# Side-chain swaps in a nanobody against bacterial phosphopantetheine adenylyltransferase

The target was bacterial phosphopantetheine adenylyltransferase.

Target sequence: MGNAVIYPGSFDPPTEGHMNVIERASKVFDRVIVAVAINSTKQSVFTPDERVSLLKKIFKDNASIEVDKFEDRLLVDYAKSKKVNVIIRGLRTVSDYEFENQMSLANRKLAPNIEILFMMAESRYSHFSSSLIKEIARLGGPVEGMLDPSIAKKLKEKLLK

Starting nanobody, numbered sequentially along the chain: QVQLQESGGGSVQAGGSLRLSCVASGSVSGIQFMDWYRQAPGKQRELVAGITRDGRTYYGDFVKGRFTISRDNAKNTVYLQMDSLKPEDTAVYYCAARGRIDFDDYKVYWGHGTQVTVSS

The two are predicted to dock like this:
Amino acid sequence: MGNAVIYPGSFDPPTEGHMNVIERASKVFDRVIVAVAINSTKQSVFTPDERVSLLKKIFKDNASIEVDKFEDRLLVDYAKSKKVNVIIRGLRTVSDYEFENQMSLANRKLAPNIEILFMMAESRYSHFSSSLIKEIARLGGPVEGMLDPSIAKKLKEKLLK
Amino acid sequence: QVQLQESGGGSVQAGGSLRLSCVASGSVSGIQFMDWYRQAPGKQRELVAGITRDGRTYYGDFVKGRFTISRDNAKNTVYLQMDSLKPEDTAVYYCAARGRIDFDDYKVYWGHGTQVTVSS
């Protein structure tokens, strides 16, 4: 296998910012594992299977991109299980960097053979987290341009219930 | 959601020992990491030690074997045993708690801190 990377996230829902990182990573690495992280102690809008299905549909024509899920384990333990030594994270803001740096310190101490790389968000996506997008949608605000149109429709349907 | 209460700080002579405790309460089932950080006046907050739910430990480079972190899962409490204390260890020590993987909600819970003062 060539150079592989794991891009982990909740993807609840997948956003245009996530798609941008995945696409850019696929140009640098031979294999990108988009890993849906399941936090069993947190409510999500989309089920893990729904999130995987959305991502697989979007990237169905790109053989470099693989979609997986993992639950209730440390990110570094998941990476070891996939025999992948590189994890990529997106950065949008200074506060994201501070948090990600603290997480990286712990991860490097726990698994020194695993490298964590950061990809800077394009400016047009730097303001939009999944959490913010969900809040905008709950308030009836527009989310087009932040989400794939089909995902935006499904998000609005989920939040009306 | 998660509340953290530190105790055990105080004043000690160089070469002495202190044991810090941090009790977590509230919605603790999602906590995977419990850490100690410290901040001296005019410096950035720095990692002292951390422990995962399954017991793996990690330490800041300056510790050099002088501090030991441990955990009592039944009491949701972490301890920091600090031996061979030096004046440069003088700082406010903060307990922190972090969940498992939550890439959309980077929530770190912080205690209010406990002062450690080491006199020469």

All structures and binding outcomes were predicted by computation, and none was measured experimentally.

## Arginine 56 to tyrosine, aspartate 104 to serine

The nanobody's Arg56, in CDR2, formed a salt bridge with target Asp77 and touched Leu110; its Asp104, in CDR3, made a backbone hydrogen bond to target Ser131. The candidate with both swaps was predicted to fall far short of the starting design. It could not be placed reliably on the target, perhaps because tyrosine cannot supply the salt bridge.

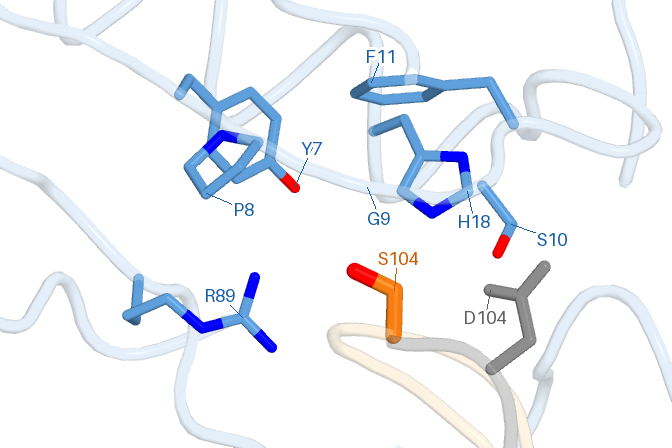
Aspartate 104 to serine near target Gly9 and Ser10, with old side chains gray, new ones orange and target residues blue. Throughout, dashed lines are the polar contacts of just the one model drawn; only those that persist from model to model count as bonds in the text.

## Isoleucine 101 to leucine, tyrosine 106 to glutamine

In CDR3, Ile101 rested against target Leu75, and Tyr106 against target Phe99. With these swaps, predicted binding improved, and both were kept. Leu101 met target Ala37 and Phe70, Gln106 still touched Phe99, and the nanobody's Arg100 gained a salt bridge with target Asp72. Leucine's different branching may have reseated the loop, though neither swap was tested alone.

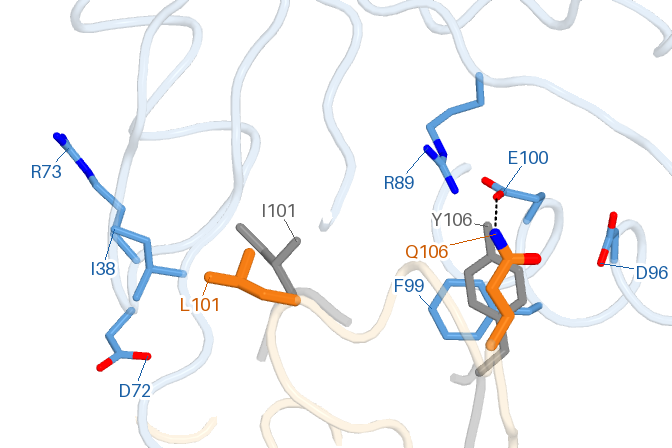
Isoleucine 101 to leucine and tyrosine 106 to glutamine, near target Ile38, Asp72 and Phe99.

## Aspartate 104 to valine, glutamine 106 to tryptophan

Asp104 now only grazed the target around Ser10 and Ser129 to Ser131, while Gln106 lay on target Phe99. Predicted binding was diminished by this pair. Val104 touched target Ser129 and Trp106 added Met103, but the nanobody's Phe103 left target Gly9. The added bulk may have displaced neighbors.

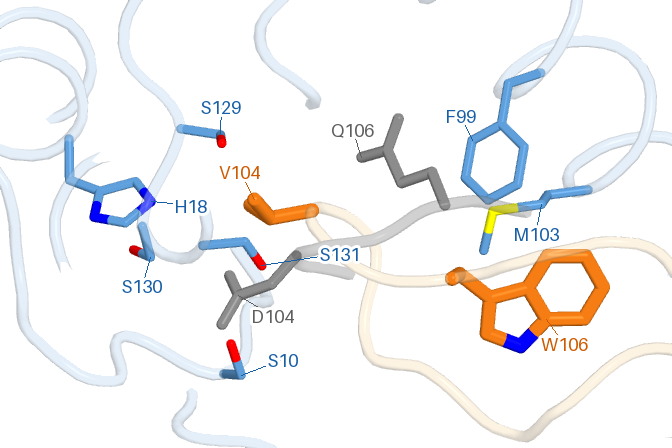
Aspartate 104 to valine and glutamine 106 to tryptophan, near target Ser129, Phe99 and Met103.

## Arginine 56 to phenylalanine, leucine 101 to isoleucine

Arg56 paired with target Asp77 and touched Leu74 and Leu110; Leu101 contacted target Ala37 and Phe70. This candidate was predicted to underperform the best design so far by a wide margin. Again no dependable placement emerged after an aromatic ring replaced Arg56, suggesting that its charge mattered, although a second swap accompanied it both times.

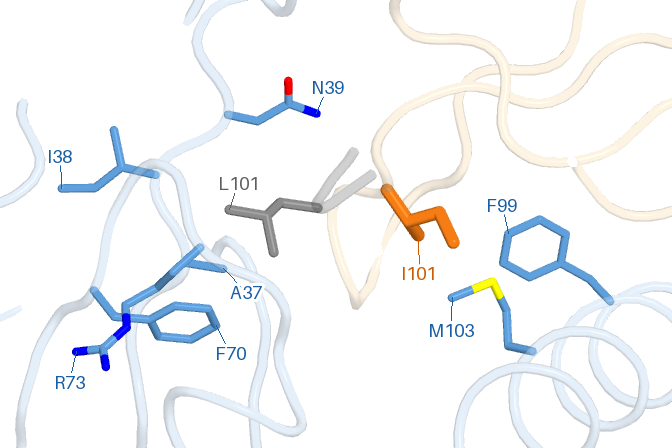
Leucine 101 to isoleucine, near target Ala37 and Phe70.

## Tyrosine 58 to leucine, arginine 98 to serine

Tyr58, in CDR2, covered the target's helical Ala106, Lys109 and Leu110; Arg98, in CDR3, touched target Phe99 and Gln102. Following these swaps, modelled binding worsened. Leu58 kept the same partners, but Ser98, possibly too short, had no lasting contact, and the nanobody shifted on the target.

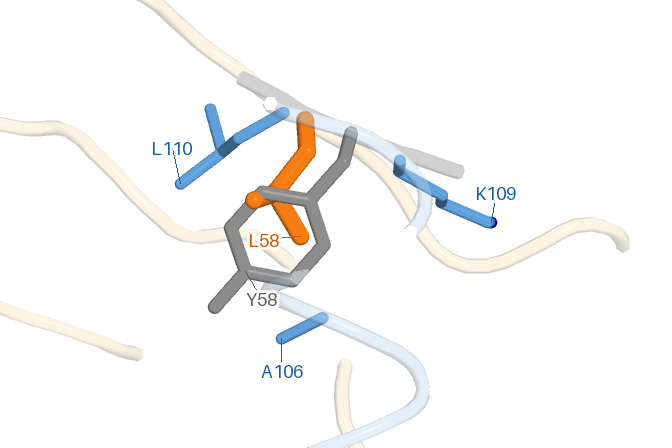
Tyrosine 58 to leucine, beside target Ala106, Lys109 and Leu110.

## Arginine 98 to asparagine

Arg98 lay against target Phe99 and Gln102. Predicted binding was enhanced by asparagine, which was carried forward. Asn98 still touched target Phe99 and hydrogen-bonded to its backbone, although the nanobody's Arg100 lost its salt bridge. A compact amide apparently suited this helix better than a long, charged side chain.

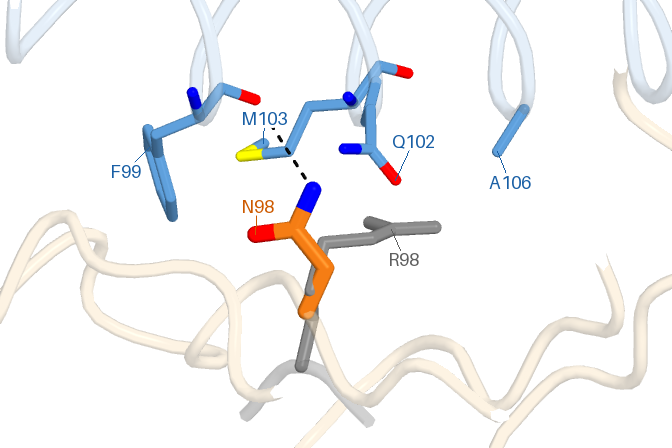
Arginine 98 to asparagine, beside target Phe99 and Gln102.

## Arginine 53 to lysine, glycine 99 to aspartate, arginine 100 to glutamate

Neither Arg53 in CDR2 nor Arg100 in CDR3 held a steady contact, and Gly99 only brushed target Phe99 and Met103. The candidate with all three swaps was predicted to outbind the best design so far, and replaced it. Lys53 remained free. Asp99 hydrogen-bonded to target Asn39, while Glu100 hydrogen-bonded to target Asn107 and the Leu75 backbone and touched Leu75 and Met103. These new hydrogen-bond acceptors plausibly anchored the loop, but individual contributions were unresolved.

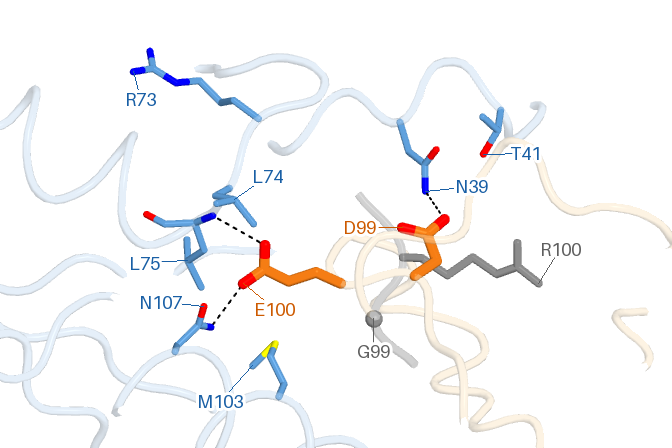
Glycine 99 to aspartate and arginine 100 to glutamate, near target Asn39, Leu75 and Asn107.

## Tyrosine 58 to valine, leucine 101 to asparagine, valine 108 to tyrosine

Tyr58 covered target Ala106, Lys109 and Leu110. In CDR3, Leu101 touched target Asn39 and Phe70, and Val108 touched target Glu98, Phe99 and Gln102. With these swaps, computed binding worsened sharply. Val58 lost target Ala106, Asn101 lost Phe70, and Tyr108 traded Glu98 for Met103. Reduced nonpolar packing probably contributed.

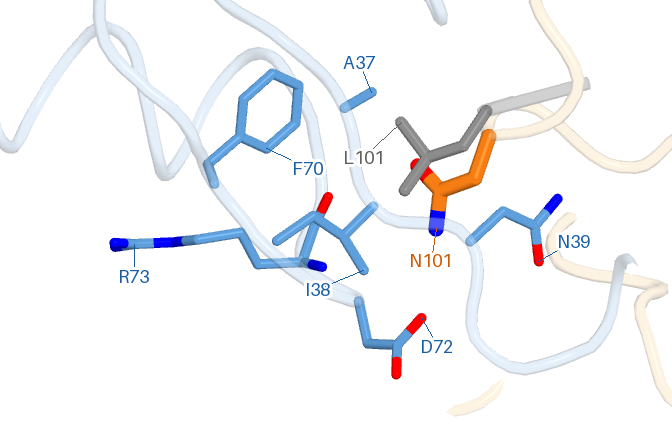
Leucine 101 to asparagine, near target Asn39 and Phe70.

## Phenylalanine 33 to isoleucine

Phe33, in CDR1, sat on a nonpolar patch of target Leu74, Met103, Ala106 and Leu110. Predicted binding was reduced by isoleucine. Ile33 only skimmed target Met103 and Ala106, apparently lacking the reach to span the patch.

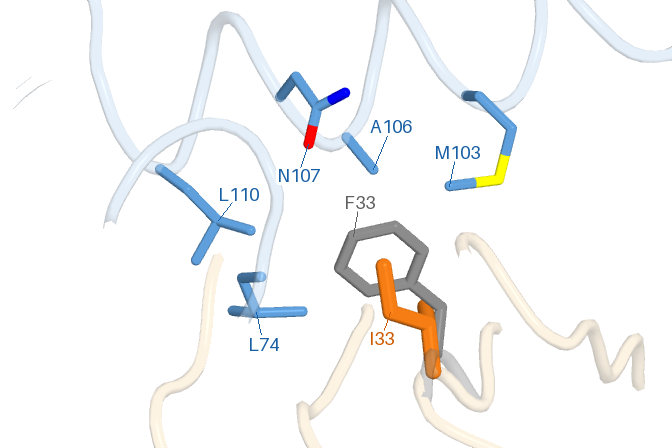
Phenylalanine 33 to isoleucine, facing target Leu74, Met103, Ala106 and Leu110.

## Tyrosine 58 to glutamate, tyrosine 59 to glutamine, phenylalanine 103 to glycine

Tyr58 covered target Ala106, Lys109 and Leu110, and neighboring Tyr59 made a backbone hydrogen bond to that lysine. Phe103, in CDR3, nestled against target Pro8, Gly9, Ala37 and Arg89. This candidate was predicted to trail the best design so far badly. Glu58 lost target Leu110, Gln59 lost the hydrogen bond, Gly103 held nothing, and the nanobody moved. Removing three rings probably loosened two separate anchors.

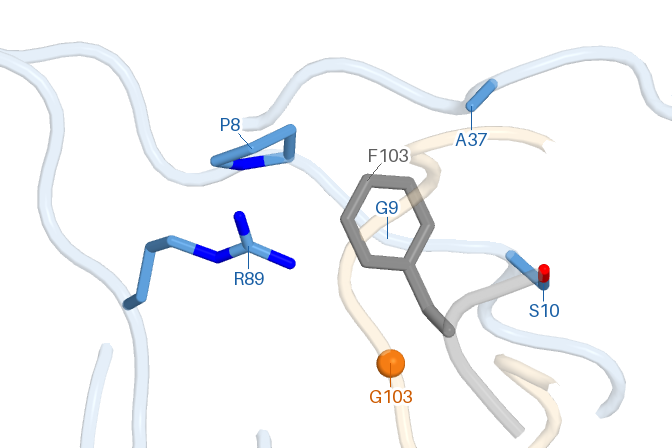
Phenylalanine 103 to glycine, near target Pro8, Gly9, Ala37 and Arg89.

## Aspartate 104 to glutamate

Asp104 lightly touched target Ser10, Ser130, Ser131 and Lys134. With glutamate, predicted binding held about level, and the swap was not kept. Glu104 gained a hydrogen bond to target Ser131 and a salt bridge with Lys134, but repulsion from nearby target Asp12 may have offset them.

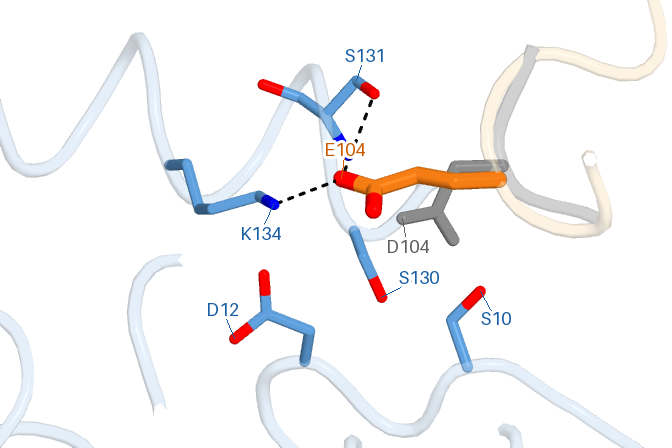
Aspartate 104 to glutamate, near target Asp12, Ser131 and Lys134.

## Phenylalanine 33 to tryptophan, aspartate 102 to serine, phenylalanine 103 to isoleucine

Phe33 covered the nonpolar patch, Asp102 in CDR3 formed a salt bridge with target Lys42, and Phe103 occupied the site by target Pro8. Predicted binding was greatly diminished by these swaps. Trp33 lost target Leu74 and Leu110, Ser102 lost the salt bridge, and Ile103 lost target Ala37. Any of these losses could have contributed.

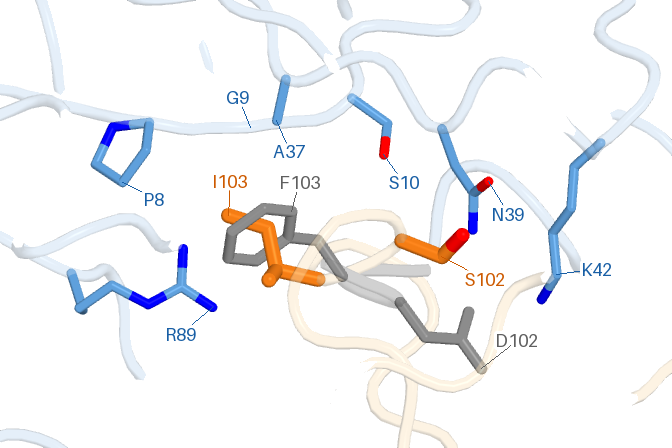
Aspartate 102 to serine and phenylalanine 103 to isoleucine, near target Lys42, Pro8 and Ala37.

## Leucine 101 to isoleucine

Leu101 contacted target Asn39 and Phe70. The candidate with isoleucine alone was predicted to underperform the best design so far. Ile101 gained target Ala37 and a backbone hydrogen bond to Ser10 but lost Phe70, suggesting that branching next to the backbone fitted less well.

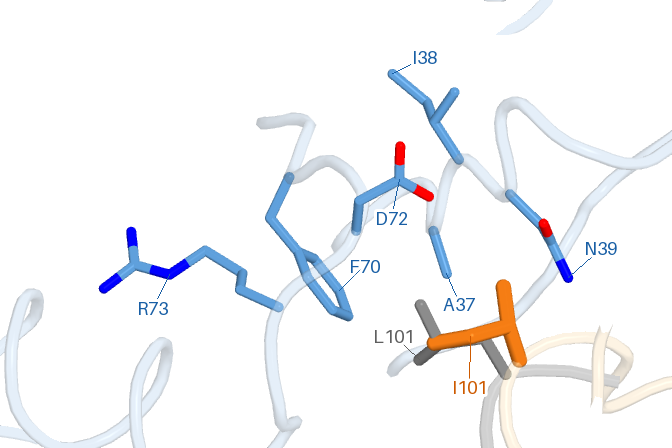
Leucine 101 to isoleucine, near target Ala37, Asn39 and Phe70.

## Tyrosine 58 to leucine

Tyr58 lay across target Ala106, Lys109 and Leu110. With leucine as the only swap, modelled binding worsened. Leu58 retained all three partners, so its contacts did not explain the decline; a flat ring may simply cover the helix better.

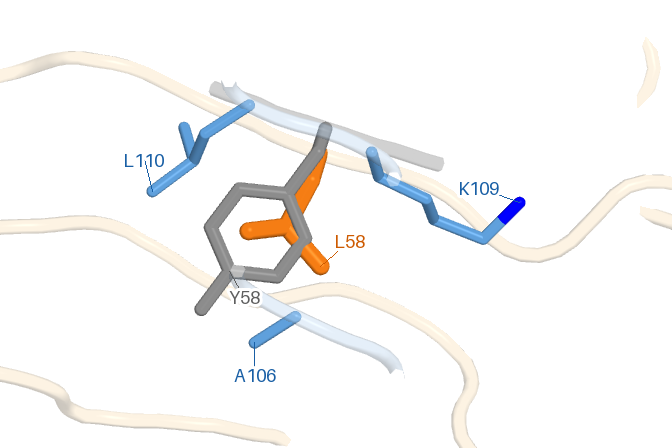
Tyrosine 58 to leucine, against target Ala106, Lys109 and Leu110.

## Threonine 52 to lysine

Thr52, in CDR2, touched target Leu74 and Leu110. Predicted binding was severely reduced by lysine. Lys52 kept only target Leu74, which the nanobody's Gln32 no longer touched. A long, charged side chain probably fitted poorly between the leucines.

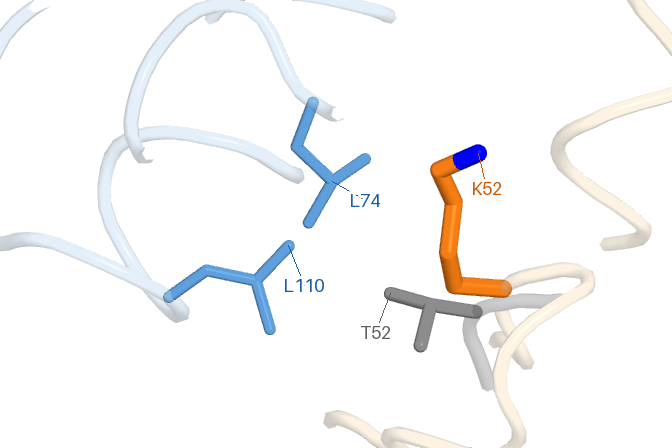
Threonine 52 to lysine, beside target Leu74 and Leu110.

## Aspartate 102 to serine

Asp102 leaned on target Lys42 and formed a salt bridge with it. The candidate with serine alone was predicted to bind less well than the best design so far. Ser102 only grazed target Asn39 and Lys42, pointing to the lost charge pair as the likely cause.

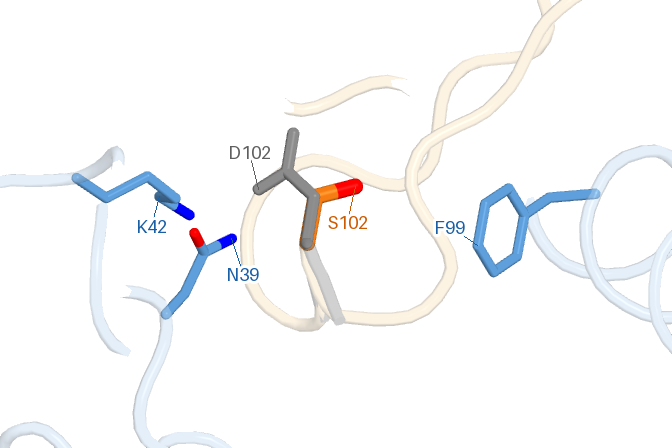
Aspartate 102 to serine, near target Asn39 and Lys42.

## Glycine 30 to serine, phenylalanine 103 to leucine

Gly30, in CDR1, brushed target Thr41, and Phe103 contacted target Pro8, Gly9, Ala37 and Arg89. After these swaps, computed binding declined. Ser30 remained peripheral, while Leu103 missed target Ala37, as isoleucine had. The smaller side chain may have underfilled the site, though its effect was not isolated.

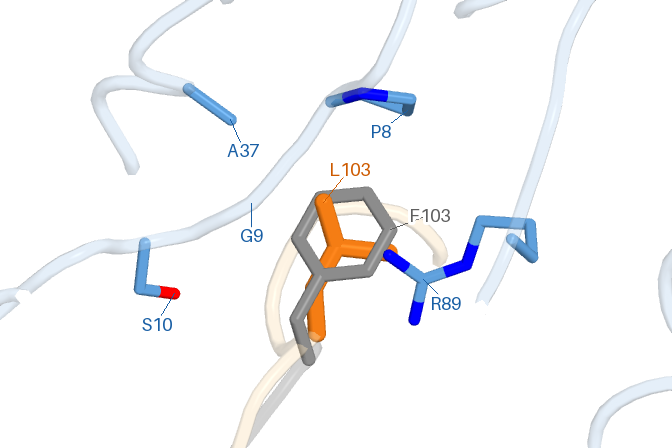
Phenylalanine 103 to leucine, near target Pro8, Ala37 and Arg89.

## Tyrosine 59 to tryptophan, aspartate 99 to leucine, leucine 101 to lysine

Tyr59 made a backbone hydrogen bond to target Lys109, Asp99 hydrogen-bonded to target Asn39, and Leu101 touched target Asn39 and Phe70. Predicted binding was much diminished by this set. Trp59 preserved the backbone bond, but Leu99 had no stable partner and Lys101 lost target Phe70. Exchanging polar and nonpolar character at these CDR3 positions probably mismatched both.

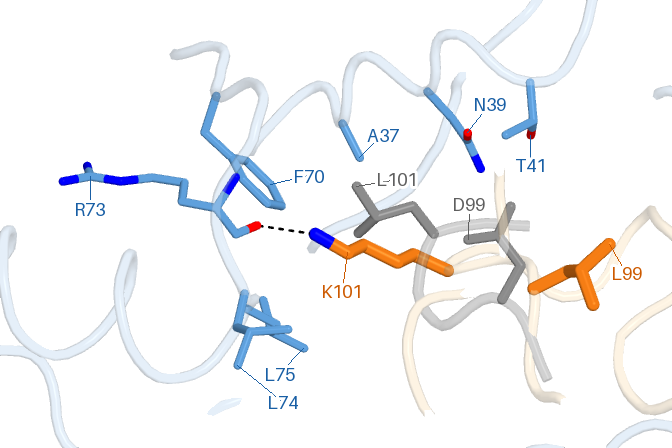
Aspartate 99 to leucine and leucine 101 to lysine, near target Asn39 and Phe70.

## The final design

The best design overall carried Lys53, Asn98, Asp99, Glu100, Leu101 and Gln106. It was predicted to bind far better than the starting nanobody, with a confidently modelled interface.

Final sequence: QVQLQESGGGSVQAGGSLRLSCVASGSVSGIQFMDWYRQAPGKQRELVAGITKDGRTYYGDFVKGRFTISRDNAKNTVYLQMDSLKPEDTAVYYCAANDELDFDDQKVYWGHGTQVTVSS

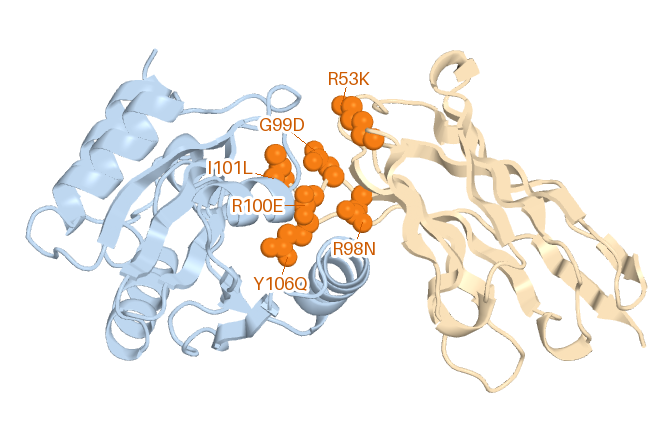
The final complex, with the target pale blue, the nanobody pale orange and side chains differing from the start as orange spheres.

## What the predictions favored

On the target surface formed by Leu74, Met103, Ala106, Lys109 and Leu110, the predictions favored aromatic cover from nanobody Phe33 and Tyr58, with a small threonine at 52. In CDR3, they favored leucine at 101 against target Phe70 and, on evidence from combined swaps, phenylalanine at 103 by target Pro8 and Ala37.

Polar contacts completed the interface. The predictions favored nanobody Asn98 at the target's Phe99 backbone and Asp102 opposite target Lys42. Less directly, they supported Asp99 and Glu100 facing target Asn39 and Asn107, and Arg56 opposite target Asp77.

They disfavored replacing the contacting rings with aliphatic side chains, placing lysine against nonpolar patches, and removing the salt bridges at 56 or 102. An added salt bridge beside a like charge, as at 104, brought no predicted gain.